# Substitutions in a minibinder against an archaeal UPF0175 family protein

The target was a UPF0175 family protein from Archaea, or possibly one domain of it: MVKVISIEVPEGLDEKDARLAIAIEAFRRELISVGKAAELAGIPLQTFIEELRKRGIPAYRYDDEEAMRELEIGTS

The starting binder was: SEARLWAIIRLAKEALERILIIASEYGYTPDMAEEKELYRLLLRAAKKMSPEEAKEEFEKIEESFREKAKKQGGKEAMEGLMEELQ

In silico complex, binder last:
Amino acid sequence: MVKVISIEVPEGLDEKDARLAIAIEAFRRELISVGKAAELAGIPLQTFIEELRKRGIPAYRYDDEEAMRELEIGTS
Amino acid sequence: SEARLWAIIRLAKEALERILIIASEYGYTPDMAEEKELYRLLLRAAKKMSPEEAKEEFEKIEESFREKAKKQGGKEAMEGLMEELQ
Repeated sequence: MVKVISIEVPEGLDEKDARLAIAIEAFRRELISVGKAAELAGIPLQTFIEELRKRGIPAYRYDDEEAMRELEIGTS
Repeated sequence: SEARLWAIIRLAKEALERILIIASEYGYTPDMAEEKELYRLLLRAAKKMSPEEAKEEFEKIEESFREKAKKQGGKEAMEGLMEELQ
């Protein structure tokens, strides 16, 4: 299911930036884990997480309300 | 209280992030299902703790995980961690 594409990009968009953009979009679409996205972007995981933060994208995709409900089960 | 539970959620997310970074440093990248399960297990482990107790427990888990990942690699360390948290 891996695809290889060839596209021409404008001079202002270098290869590193293009890889990061693709990795972030794949992550946002929940196609890959945060770790796999960092591998796709070709950067360390900690660096990739920092890039997500700069863009306001949560690295943990679990709903806070769902987590709260899970913790409240069995508590009063 | 609800405030305690929100603090635990915050701490568990922070612990998850640090554990994933450690795993990556030692050659292991979990898939999305494993990430979600680890997060749930961290929440359950701290469910009845104060936030201070949870912070201390997560720090111990992180240190133990790092030591195991260094010795055995990230994959084996993650498998052991997931078993311990069951």

All structures and binding effects here were computed, not measured, and may be mistaken.

1. The first design combined I8D, L20W and K36M, and computed binding went down against the starting binder, our baseline. Binder I8 had rested on target L71, K36 had packed and made a backbone hydrogen bond with target Y62, and L20 had only grazed the target. The variant could not be placed reliably, but a charge beside L71 was one plausible cost.

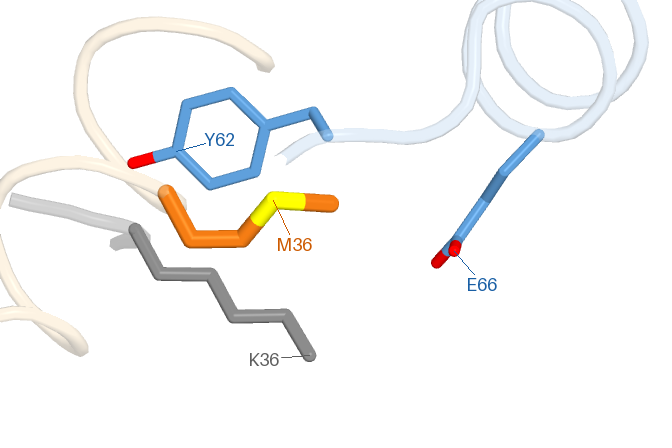
K36M is shown near target Y62 and E66, with the old side chain gray, the new one orange and target residues blue. Throughout, dashed lines are the polar contacts of just the one model drawn; a bond that most other predictions lack is treated as absent in the text.

2. I8Y with I9L was predicted to be harmless, but brought no gain and was not kept. The tyrosine still lay against target L71, while the leucine retained target A67 and M68 and traded L71 for D64. This patch seemed to tolerate different shapes of largely nonpolar side chain.

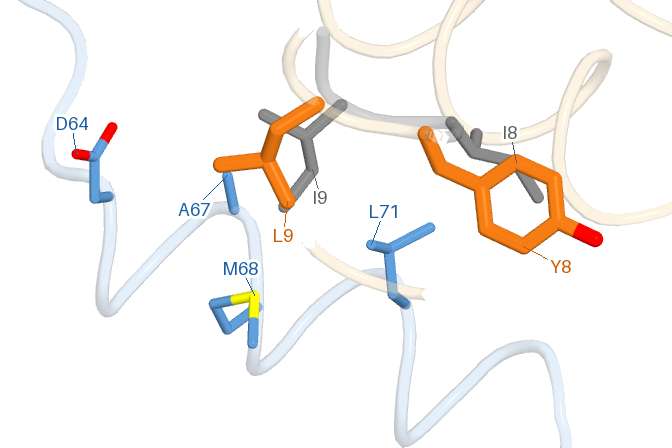
I9L and I8Y are shown with target D64, A67, M68 and L71.

3. With P30R and E35L, predicted affinity decreased sharply, and no dependable pose emerged. In the baseline, loop residue P30 made a backbone hydrogen bond to target S33, and E35, on helix 2, bonded to the backbone of target V34. A leucine side chain cannot hydrogen-bond, which may explain part of the loss.

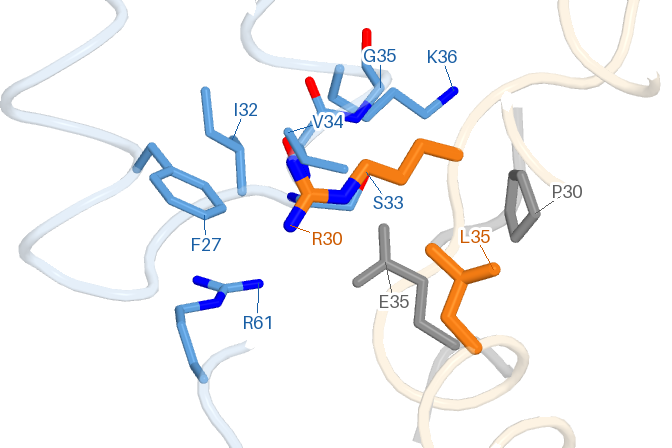
P30R and E35L are laid onto the baseline pose near target S33, V34 and G35.

4. The design carrying T29M and E35W was predicted to bind more weakly. Binder loop residue T29 had sat against target G35 and K36 and hydrogen-bonded to target E39. The new arrangement was uncertain, but both substitutions put hydrophobic bulk where polar groups had made bonds, a likely penalty.

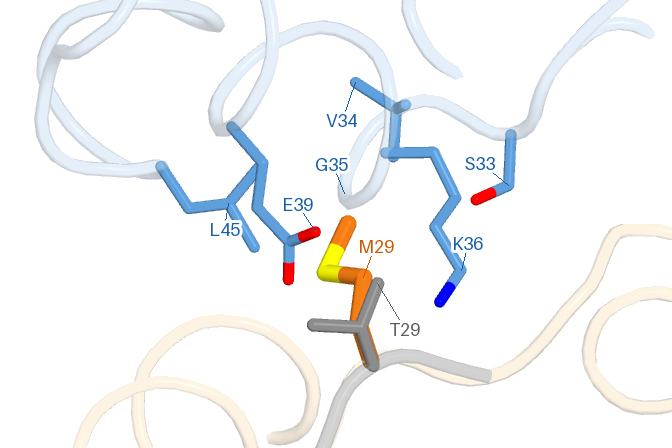
T29M is overlaid on the baseline pose beside target G35, K36 and E39.

5. Next came I9E and E35G, and computed binding went down steeply, leaving no trustworthy pose. Binder I9 had nestled among target A67, M68 and L71. That position had accepted leucine, but burying a carboxylate is costly. Glycine, meanwhile, removed the binder's E35 side chain and may have loosened helix 2.

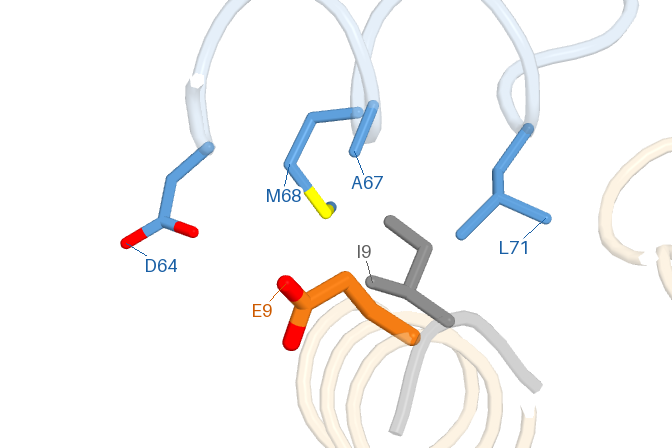
I9E appears with target D64, A67, M68 and L71.

6. M32Q together with E35K was predicted to be very harmful. Binder M32 had lain across target E30, I32 and S33, with a backbone hydrogen bond to target Y62. Without a reliable pose the cause remained open, though lysine could not accept a hydrogen bond from the target backbone as glutamate can.

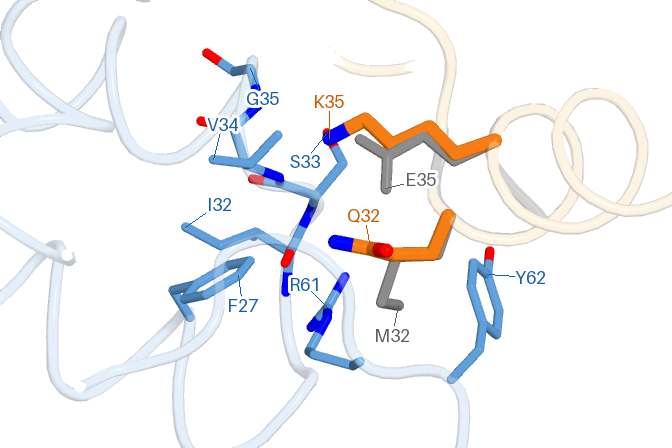
M32Q and E35K are placed on the baseline pose near target I32, S33, V34 and Y62.

7. L16D, R40T and L43N greatly decreased predicted affinity. In the baseline, L16 touched target Y60, R40 formed a salt bridge with target E70, and L43 met target A67 and L71. The variant's position was unresolved, but these small polar residues probably sacrificed both hydrophobic packing and the charge pair.

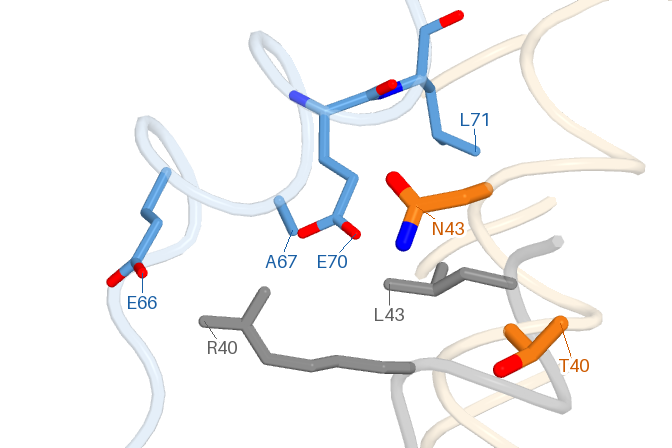
L43N and R40T are superimposed on the baseline pose by target A67, E70 and L71.

8. A design with E35W, K36V and L43F was predicted to bind far more weakly, with no convincing pose. All lay on helix 2, where the original residues had reached target V34, Y62, A67 and L71. The aromatic rings may have crowded this face, and valine generally suits helices poorly.

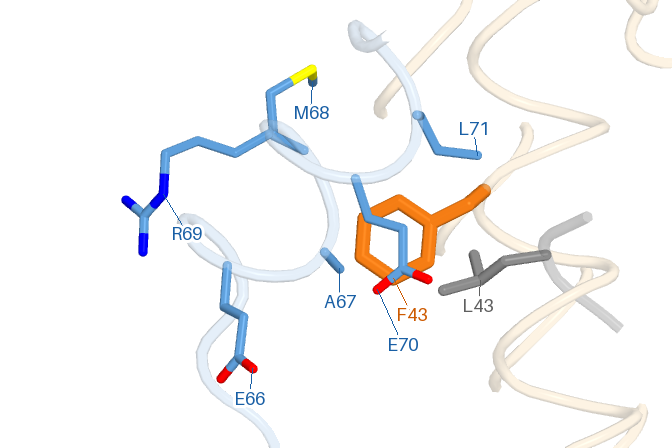
L43F is laid onto the baseline pose near target A67, E70 and L71.

9. K68A and Q72H left computed binding about the same. Neither helix 3 position held a steady contact with the target before or after, which probably explained the indifference. Binder E35 picked up a hydrogen bond to target Y62, but the starting binder remained the baseline.

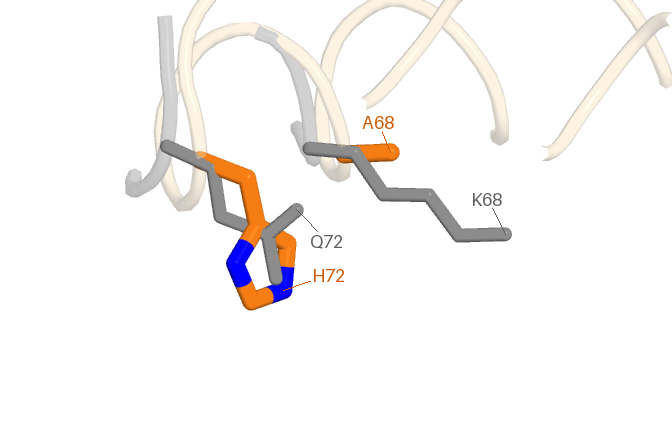
K68A and Q72H are shown with no target residue near enough to draw.

10. L5Y and L20D, both on helix 1, were predicted to be helpful and entered the baseline. The tyrosine kept target M68 and L71 and also reached E72. Binder L20 had only brushed target V34 and L45, whereas aspartate packed against target Y60 and hydrogen-bonded to it. Elsewhere, binder L16 gained target Y62, while I9 lost target M68 and L71 and I21 lost target I49. The longer reach, the new bond or both apparently outweighed those losses.

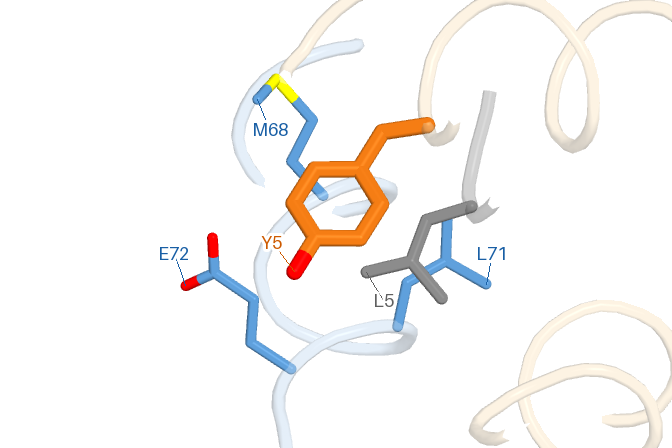
L5Y is shown beside target M68, L71 and E72.

11. On this new baseline, Y5K, R18E and G80A sent computed binding far down, and the pose became uncertain. Of these binder residues, only Y5 had steadily touched the target. Losing its ring from target M68 and L71 was the simplest explanation, although the other substitutions could have acted through charge or folding.

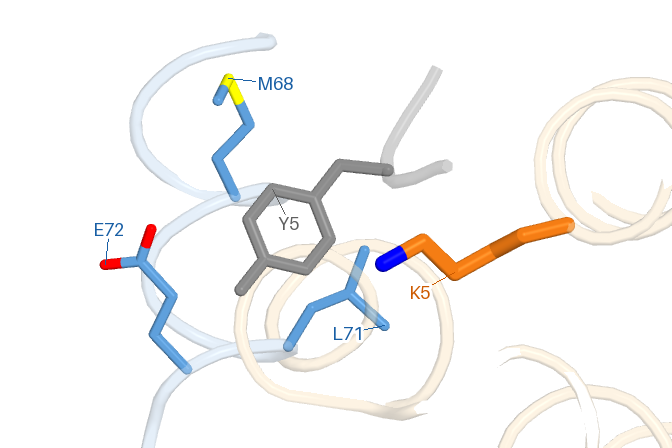
Y5K is overlaid on the baseline pose with target M68, L71 and E72.

12. For E35K with R40F, predicted affinity decreased greatly, and the binder could not be placed with confidence. Phenylalanine could not preserve the salt bridge from binder R40 to target E70. Binder E35 now only skimmed the target around V34 and Y62, so its contacts said little about the cost of reversing its charge.

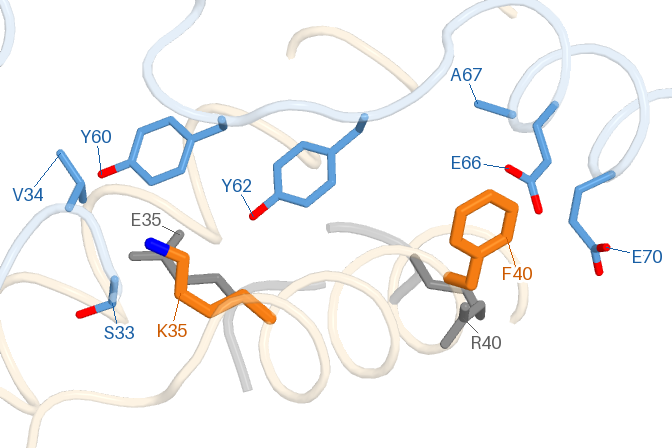
E35K and R40F appear with target V34, Y60, Y62 and E70.

13. W6Q, D20W and Y39V were together predicted to be very harmful, and gave no reliable pose. Binder W6 had covered target D64 and M68, and Y39 had leaned on target Y62 and A67. Removing both rings probably thinned the packing, while tryptophan at position 20 replaced the carboxylate beside target Y60 with a much bulkier group.

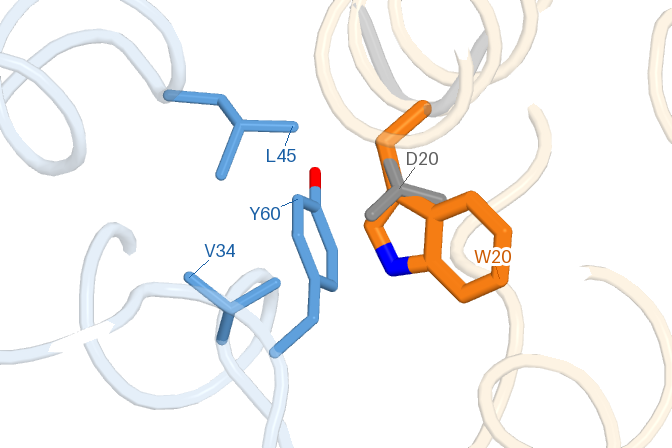
D20W is shown near target V34, L45 and Y60.

14. With M32K and K47R, computed binding went up, and both were carried forward. Binder K32 kept methionine's packing against target E30, I32 and S33, let go of L31, and hydrogen-bonded to the E30 backbone. Loop residue R47 kept target L71, gave up I73, and formed a salt bridge with target E70 and a bond to its backbone. Long side chains that both pack and bond seemed to suit these sites.

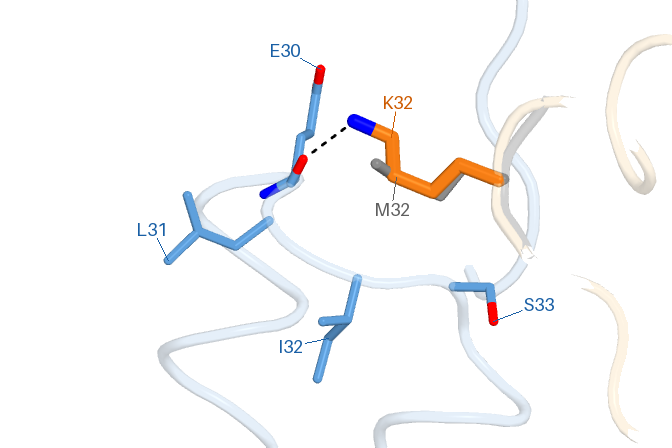
M32K is shown alongside target E30, L31, I32 and S33.

15. The design with I21H and T29E was predicted to bind much more weakly. Binder I21 had packed against target L45 and Q46, but histidine scarcely reached L45. Glutamate lost threonine's packing and its hydrogen bond to target E39, perhaps because the like charges repelled. Binder K36 also stopped packing against target Y62, and although I9 regained target L71, that evidently did not compensate.

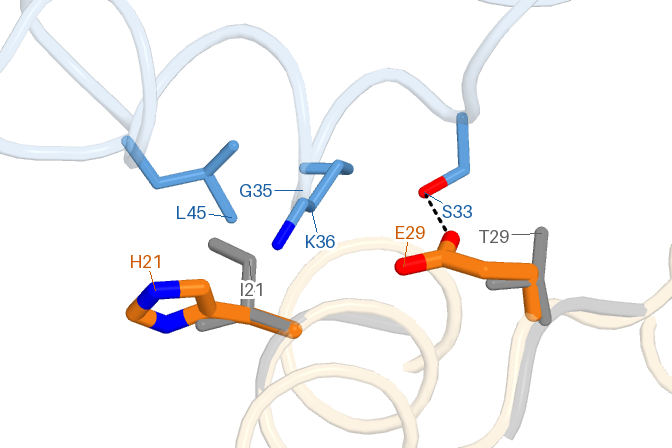
T29E and I21H are shown near target S33, G35, K36 and L45, with the old binder laid onto the new pose.

16. E2R, W6L and P30F increased predicted affinity and were kept. Binder E2 had made no steady contact, whereas arginine formed a salt bridge with target E65 and lay against M68, plausibly suiting this acidic helix. Binder L6 retained target D64 and M68, and F30 retained the backbone bond to target S33. Elsewhere, binder I9 recovered target M68 and L71, D20 gained target L45, and L16 lost target Y62. The arginine offered the clearest explanation, but was never tested alone.

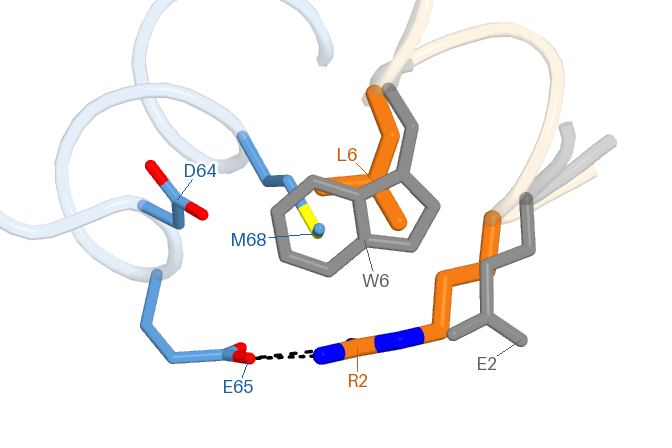
W6L and E2R appear with target D64, E65 and M68.

Design 16 was the best overall, and was predicted to bind far more tightly than the start, with a confidently modelled interface. It carried E2R, L5Y, W6L, L20D, P30F, M32K and K47R: SRARYLAIIRLAKEALERIDIIASEYGYTFDKAEEKELYRLLLRAARKMSPEEAKEEFEKIEESFREKAKKQGGKEAMEGLMEELQ

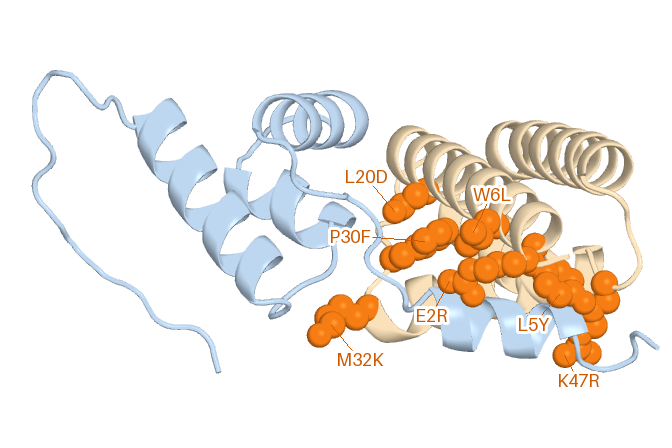
The final complex is shown with the target pale blue, the binder pale orange and side chains that differ from the start as orange spheres.

So what did this target want? Substitutions always came in groups, so each lesson about a single position was an inference. The predictions favored nonpolar or aromatic side chains at binder positions 5, 6, 8, 9, 39 and 43, covering target A67, M68 and L71. Around that patch they favored positive partners for acidic residues: binder R2 for target E65, K13 for target D64, and R40, R44 and R47 near target E70.

Further along, they favored aspartate at binder position 20 and leucine at 16 against target Y60, isoleucine at 21 against target L45, threonine at 29 bonding to target E39, and lysine at 32 reaching the backbone of target E30. Binder E35 and K36 held target Y62, and the untested E17 paired with target R53. Position 30, which bonded through the backbone, accepted proline or phenylalanine.

The predictions argued against charged or small polar residues at binder positions 5, 8, 9, 16 and 43, tryptophan at 20, and giving up I21, T29 or R40. Most consistently, they favored keeping binder E35, since computed binding went down in every design that replaced it.